User: A phenylalanine on a strand sits near a proline-bearing helix at this site on SecB, a preprotein translocase subunit from Flavobacterium. How does my nanobody meet it?

Target: MKPIKAQAGVAFKFLNYRISNFSYNESSVKGNNFDIEFEPSGEYNSITGEYTLKLNFRAFNNDPKFEVITVTAFADYIFDQPYKIEELPKHFYLSAIPIFFPYIRAFISTLTLQTNHENGVMLLGLINFTNMADVLKEKTIAK

Starting nanobody: EVQLVESGGGLVQAGGSLRLSCVASGITLSNNFLAWYRQPPGNERDWVATIFGSTTYYADSVKGRFTVSRDNAKNTLYLQMNSLEPEDTATYYCWDYMDGIWGQGTLVTVSS

Structure prediction before any mutation:
């Protein structure tokens, strides 16, 4: 059986997002310089064409490691057809996080405005998610 | 109601250039993610380019020849097509990832 190639003409639409969980823990370390990490994953339903992106965000201090902020968020997408999972194209995986991330950025800014008065607002700048596309594809499972 | 209207298509000789426009109404482009797709005559739709924020990416077949951009003041998405080849002949569509709508398309014909 020949491998199924990704479909070049695949179109998809962003449906919605939600924040399902977050935490804030006040840090004794002064300053607003945090290390940040993202952990993406996805679930795809090849019967309906629905894709759910999960993004875990963490902001932390090091030495010792202390998690200041955690956020678990979901974004839902719908494809124009119920493709097989191996048919989902590279341009979807390149786009899925960037389309949804501005909502996470806004949430983080609002949260830190209210909680980090002495340390100031955490402003997440422009982030290049190109390197995350392969990670997301690897972490996408069939539902 | 959100609408996307493409224009700027036409007949051009190989090696030539053409600029397509997609004018949006009912949305503000700086808040939306957009793409260009094309459908060659008698063939399936192909993805061409995507723009979000200041980031762009292109299909391999058009890299270095096509440039996607937008003018937020005019609420318009552009596709600058240079070094056109007969294989670029297609109806070109813009796509809005947020609202899930297509424009009506503009035909580009590249002659030898």
């Amino acid at each position: 059986m020949k491998p199924i190639k990704a479909q070049a003409g695949v179109a998809f639409k962003f449906l919605n997002y939600r924040i399902s969980n977050f935490s804030y823990n006040e840090s004794s370390v002064k300053g607003n310089n945090f290390d940040i990490e993202f952990e993406p994953s996805g679930e795809y339903n090849s019967i309906t064409g629905e894709y759910t992106l999960k993004l875990n965000f963490r902001a932390f201090n090091n030495d010792p490691k202390f998690e200041v902020i955690t956020v678990t968020a979901f974004a839902d997408y719908i494809f124009d057809q119920p493709y097989k999972i191996e048919e989902l194209p590279k341009h979807f995986y390149l786009s899925a996080i960037p389309i949804f991330f501005p909502y996470i950025r806004a949430f983080i800014s609002t949260l830190t405005l209210q909680t980090n008065h002495e340390n100031g607002v955490m402003l997440l700048g422009l982030i290049n998610f190109t390197n995350m596309a392969d990670v997301l594809k690897e972490k996408t499972i069939a539902k | 109601e959100v609408q996307l209207v493409e224009s700027g298509g036409g007949l051009v000789q190989a090696g030539g250039s053409l600029r397509l426009s997609c004018v949006a109404s009912g949305i503000t482009l700086s808040n939306n993610f957009l793409a260009w797709y094309r459908q060659p005559p008698g063939n399936e739709r192909d993805w061409v380019a995507t723009i979000f924020g200041s980031t762009t990416y292109y299909a391999d077949s058009v890299k270095g020849r096509f440039t996607v951009s937008r003018d937020n003041a005019k609420n318009t998405l552009y596709l600058q097509m240079n070094s056109l080849e007969p294989e670029d002949t297609a109806t070109y569509y813009c796509w809005d990832y947020m609202d899930g709508i297509w424009g009506q398309g503009t035909l580009v014909t590249v002659s030898s």

Reply: Every structure and binding effect here is a computed estimate awaiting experimental confirmation. Numbering runs sequentially along each chain. That phenylalanine, target F12, meets W95 and Y97 of the binder's CDR3. Binder Y37 lies against target G9 to A11, while CDR1 and CDR2 face the helix around target P98 and I99.

User: In the first round, is T55Q+M98S+D99R likely to make the binder stickier?

Reply: No, it is predicted to be far less sticky. Binder M98 rests on target F14, binder D99 grazes target K13, and binder T55 has no lasting contact. The variant cannot be placed reliably, so no single mutation takes the blame. The start remains the incumbent, the design each round builds on.

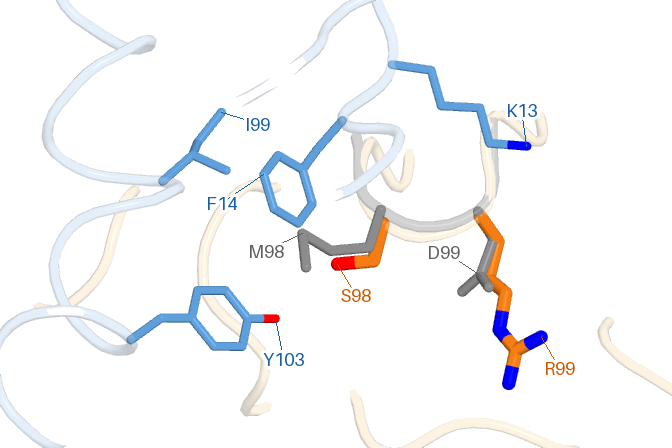
M98S+D99R overlaid on the earlier pose, with old side chains gray, new ones orange, and target K13, F14, I99 and Y103 blue. Dashes in these pictures mark polar contacts in a single prediction; a bond that most other predictions lack is treated as absent in the text.

User: Is N31H+F52V+S54T expected to keep, gain or lose binding?

Reply: Likely to gain, and it becomes the incumbent. Binder F52 touches target P98, whereas valine reaches both P98 and I99, though binder F33 loses target P98. Binder position 31 stays out of contact, and 54 still brushes target L126. A compact hydrophobe may fit this helix better, but its effect isn't isolated.

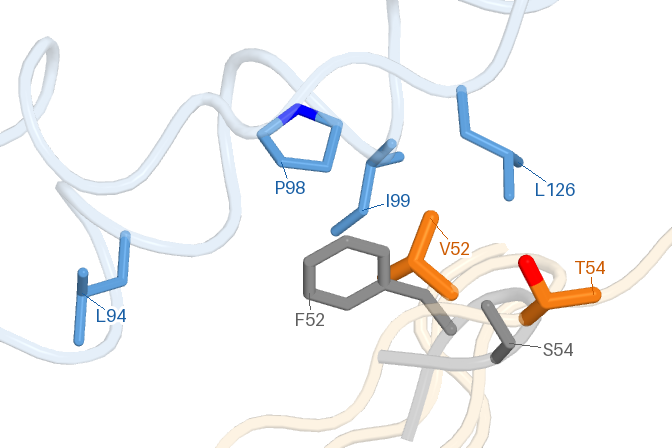
F52V+S54T beside target P98, I99 and L126.

User: How does Y97R+D99N+G100A look for binding?

Reply: Very poor: predicted binding deteriorates sharply, with no dependable pose. Binder Y97 nestles against target F12 and I99 and shares a backbone hydrogen bond with target F14. Arginine probably suits that oily patch badly, though the other two mutations, beside target K13, may contribute.

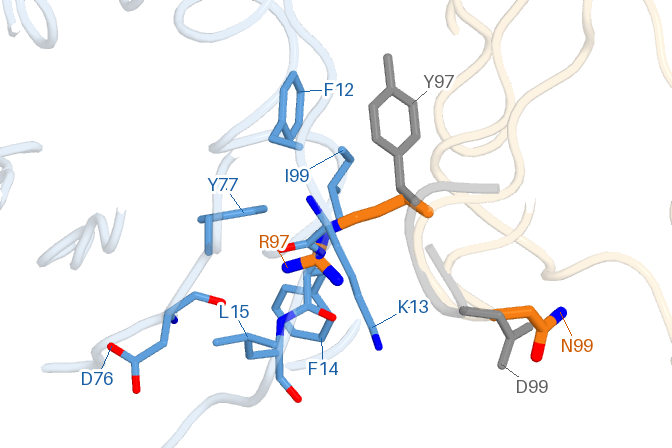
Y97R+D99N overlaid on the earlier pose, near target F12, K13, F14 and I99.

User: Should V52E bind worse than the incumbent?

Reply: Yes, far worse in the prediction. Valine covers target P98 and I99, and the glutamate variant has no convincing placement. These nonpolar side chains presumably offer a carboxylate nothing in exchange for shedding its water.

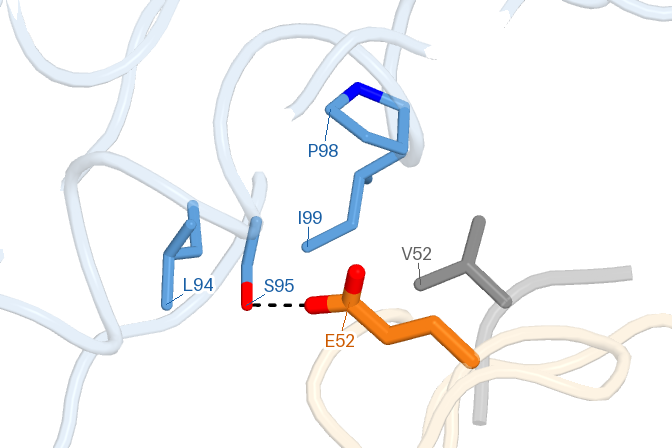
V52E beside target S95, P98 and I99.

User: Should I expect H31D+F33P+Y97D to leave binding intact, or change it?

Reply: Expect a large change for the worse, with the pose uncertain. Binder H31 has no stable partner, but both replaced rings touch target I99. Losing them may uncover that patch, and proline could also distort CDR1.

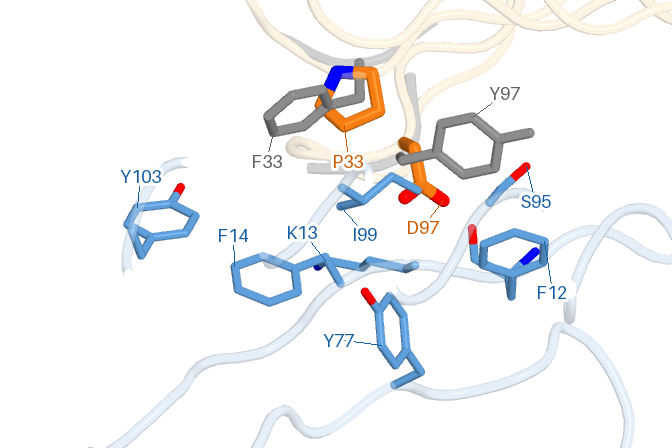
Y97D+F33P overlaid on the earlier pose, near target F12, F14 and I99.

User: Quick check on Y97W: gain, loss, or wash?

Reply: A large predicted loss. No trustworthy arrangement replaces tyrosine's fit against target F12 and I99. Being aromatic is apparently not enough, and the larger ring system may be the wrong shape.

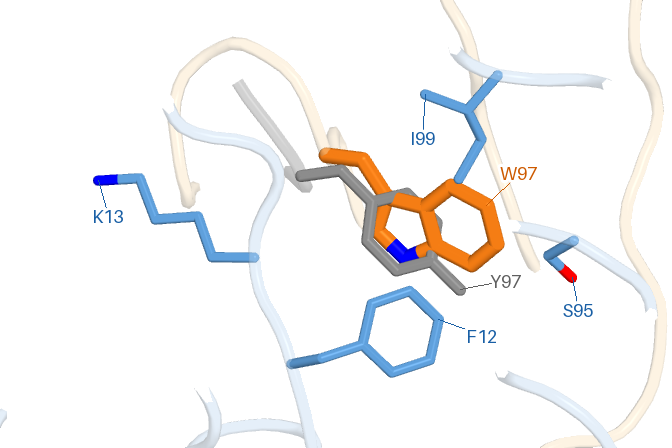
Y97W beside target F12 and I99.

User: Is Y57N+Y97L+G100L likely to be stickier?

Reply: No, likely much less sticky, and its placement is unresolved. It removes binder Y57 from target L94 and P98, takes the other tyrosine from target F12 and I99, and adds bulk near target K13. Any of these could hurt.

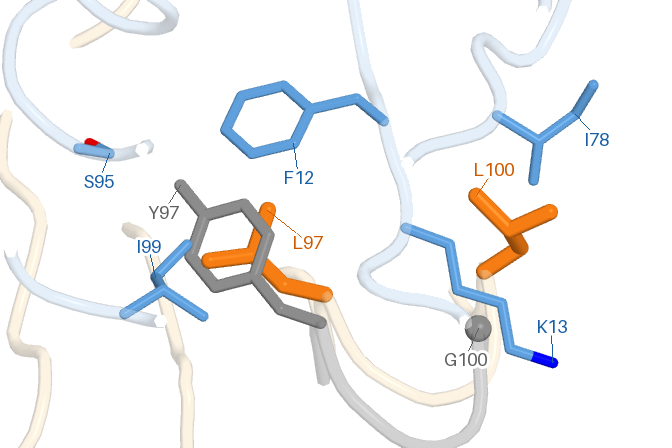
Y97L+G100L beside target F12, K13 and I99.

User: Would G100Y alone keep, gain or lose binding?

Reply: It is expected to lose heavily, with no reliable pose. Glycine only skims target K13, so contacts don't explain this. CDR3 may need its small size or backbone freedom.

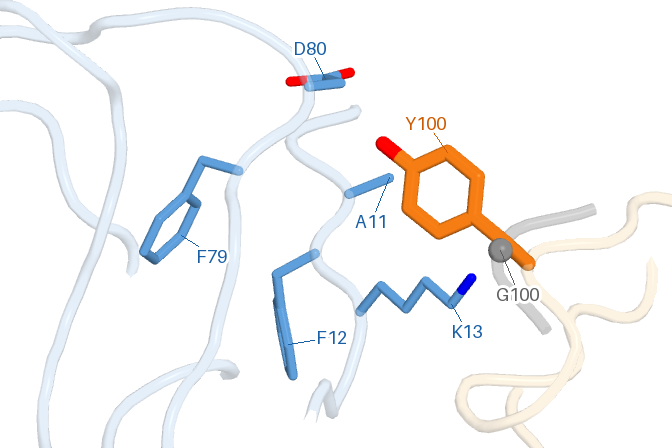
G100Y beside target A11, F12 and K13.

User: How does N32R+G53D+T54G look?

Reply: Poor: modelled binding deteriorates. Binder D53 gains contact with target P102 and a salt bridge to target R105, while binder R32 finds no partner. However, the light touch on target L126 goes, and binder W95 and M98 stop packing against target F12 and F14. Those losses may outweigh the new charge pair.

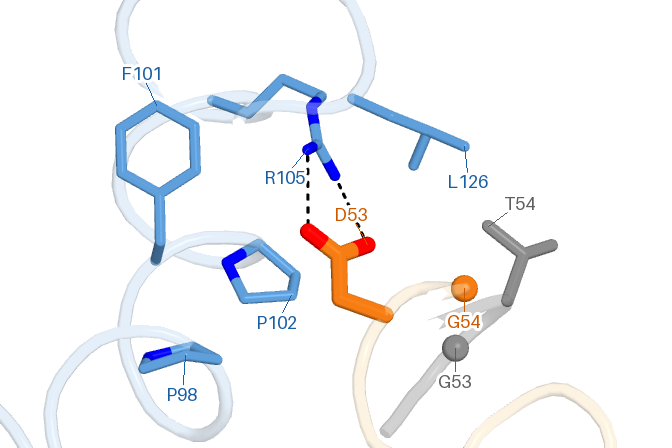
G53D+T54G beside target P102, R105 and L126.

User: Should V52E+T54G+M98I bind worse than the incumbent?

Reply: Yes, it is computed to be far worse. Glutamate hydrogen-bonds to target S95 and keeps target P98, but gives up valine's contact with target I99. Glycine leaves target L126, while isoleucine still meets target F14. Since V52E also fares badly alone, it is the leading suspect.

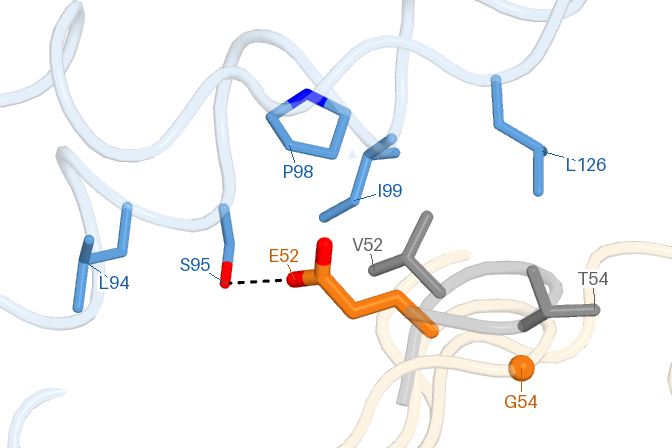
V52E+T54G beside target S95, P98, I99 and L126.

User: Does F33I+Y57Q+Y97K leave binding intact, or change it?

Reply: Predicted binding changes greatly for the worse, and no clear pose emerges. Three rings that together cover target F12, L94, P98 and I99 disappear, probably stripping away too much hydrophobic packing.

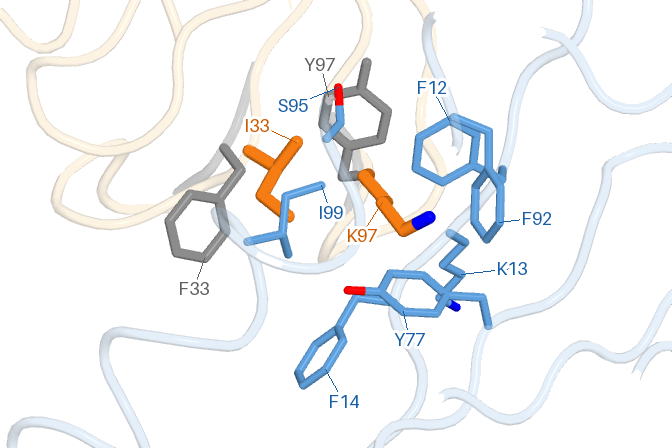
Y97K+F33I overlaid on the earlier pose, near target F12, F14 and I99.

User: D99R by itself: gain, loss, or wash?

Reply: A predicted gain, making it the incumbent. Arginine only grazes target K13, as aspartate does, so the contacts leave this improvement unexplained.

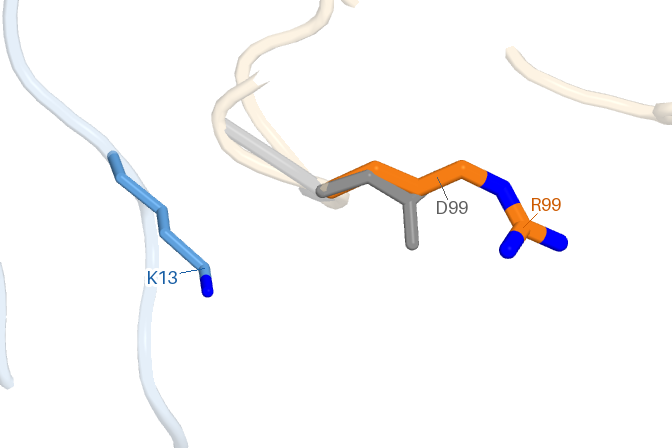
D99R beside target K13.

User: Is adding T55Q likely to make the binder stickier?

Reply: No, likely unchanged, so it isn't kept. Glutamine just reaches target N128 and T130, where threonine has no steady contact, but binder R45 loses a hydrogen bond to the target G9 backbone. With T55Q and D99R both tolerated, M98S looks responsible for the first round's loss.

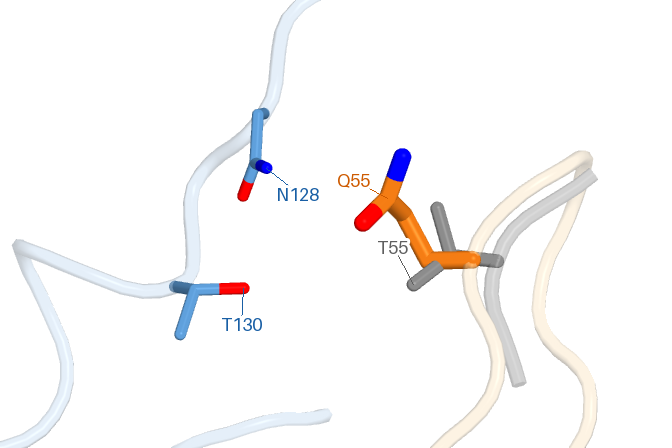
T55Q beside target N128 and T130.

User: Is S30V+T55Q+Y57H expected to keep, gain or lose binding?

Reply: Likely to gain, and it becomes the incumbent. Binder Q55 now lies against target P98 and N128 and hydrogen-bonds to the target F129 backbone. Histidine gives up tyrosine's hydrogen bond to the target L94 backbone, but still touches that leucine and adds target T130. Binder V52 and T54 settle against target S95 and L126 respectively, while binder V30 makes no lasting contact. The smaller ring may let glutamine move in, though S30V could also contribute.

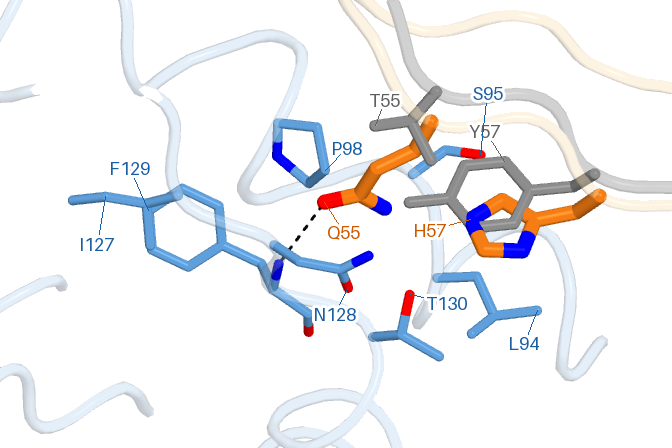
T55Q+Y57H beside target L94, P98, N128, F129 and T130.

User: How does T54G look?

Reply: Unremarkable: predicted binding is about the same, and the incumbent stays. Threonine's contact with target L126 goes, as does binder Q55's with target P98, so both seem dispensable here.

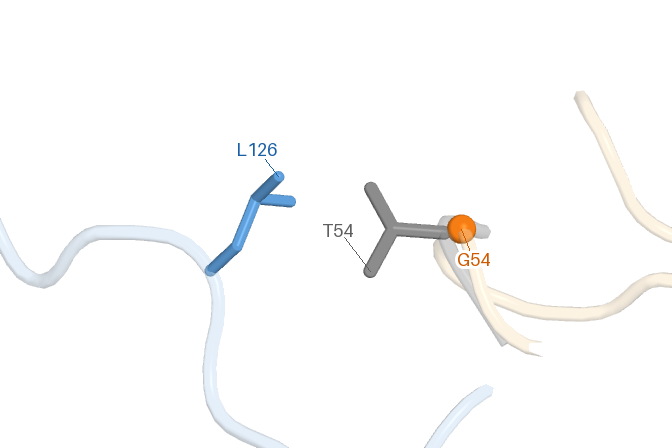
T54G beside target L126.

User: Should Y97D bind worse than the incumbent?

Reply: Yes, it is predicted to be far worse and has no credible pose. A short, charged side chain presumably cannot replace the ring against target F12 and I99, which may also steady the backbone pairing with target F14.

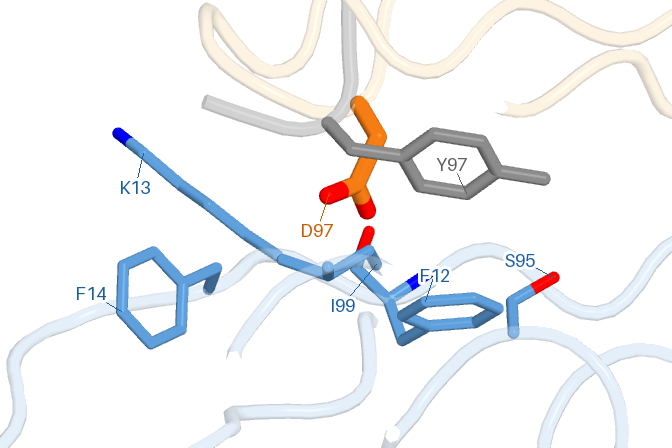
Y97D beside target F12, F14 and I99.

User: Should I expect N32R+Q55T+H57Y to leave binding intact, or change it?

Reply: Expect a large change for the worse. Tyrosine regains its hydrogen bond to target L94, but CDR2 loses glutamine's contacts and its packing against target S95, L126 and T130. Binder W95 also leaves target K13. This suggests binder Q55 and H57 work together, although N32R, still without a partner, could share the blame.

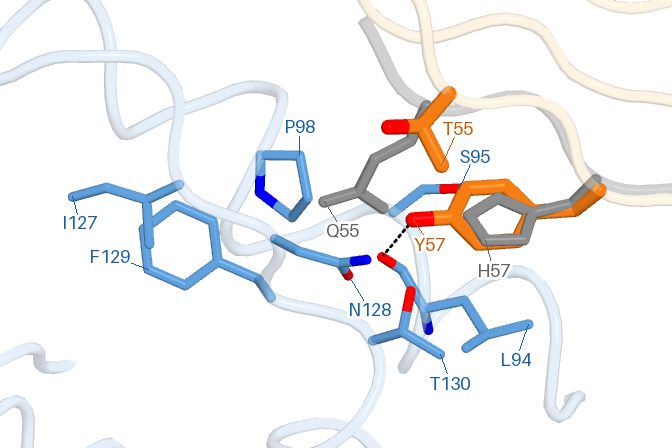
Q55T+H57Y beside target L94, N128, F129 and T130.

User: Which design comes out best, and what does this target want?

Reply: The best carries S30V+N31H+F52V+S54T+T55Q+Y57H+D99R. It is predicted to bind far better than the start, with a confidently modelled interface.

Final nanobody: EVQLVESGGGLVQAGGSLRLSCVASGITLVHNFLAWYRQPPGNERDWVATIVGTQTHYADSVKGRFTVSRDNAKNTLYLQMNSLEPEDTATYYCWDYMRGIWGQGTLVTVSS

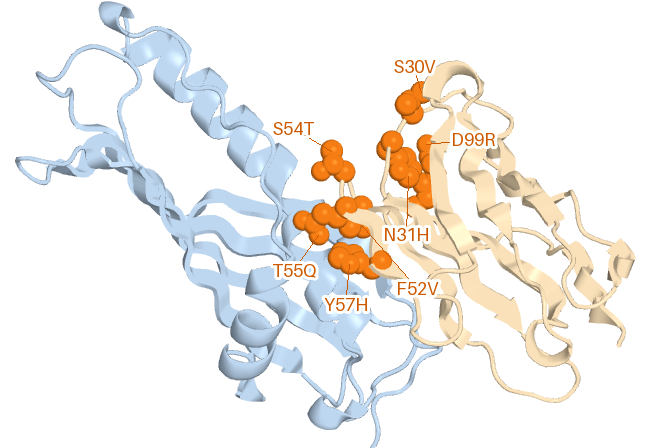
The whole final complex, with the target pale blue, the binder pale orange, and side chains that differ from the start as orange spheres.

Along the target's V10 to F14 stretch, the predictions favor aromatic packing combined with hydrogen bonds to the backbone, supplied by binder Y37, W95 and Y97. They also favor a hydrophobic residue like binder M98 over target F14, followed in the binder by arginine at 99 and glycine at 100, although contacts explain neither of those two.

Against the helix, they favor nonpolar cover for target P98 and I99, as binder V52 and F33 provide between them, with binder Q55 and H57 together extending to target N128 through T130.

They argue against replacing binder Y97, even with tryptophan, and against glutamate at binder position 52, bulk at 100, or a new salt bridge that comes with lost packing on target F12 and F14.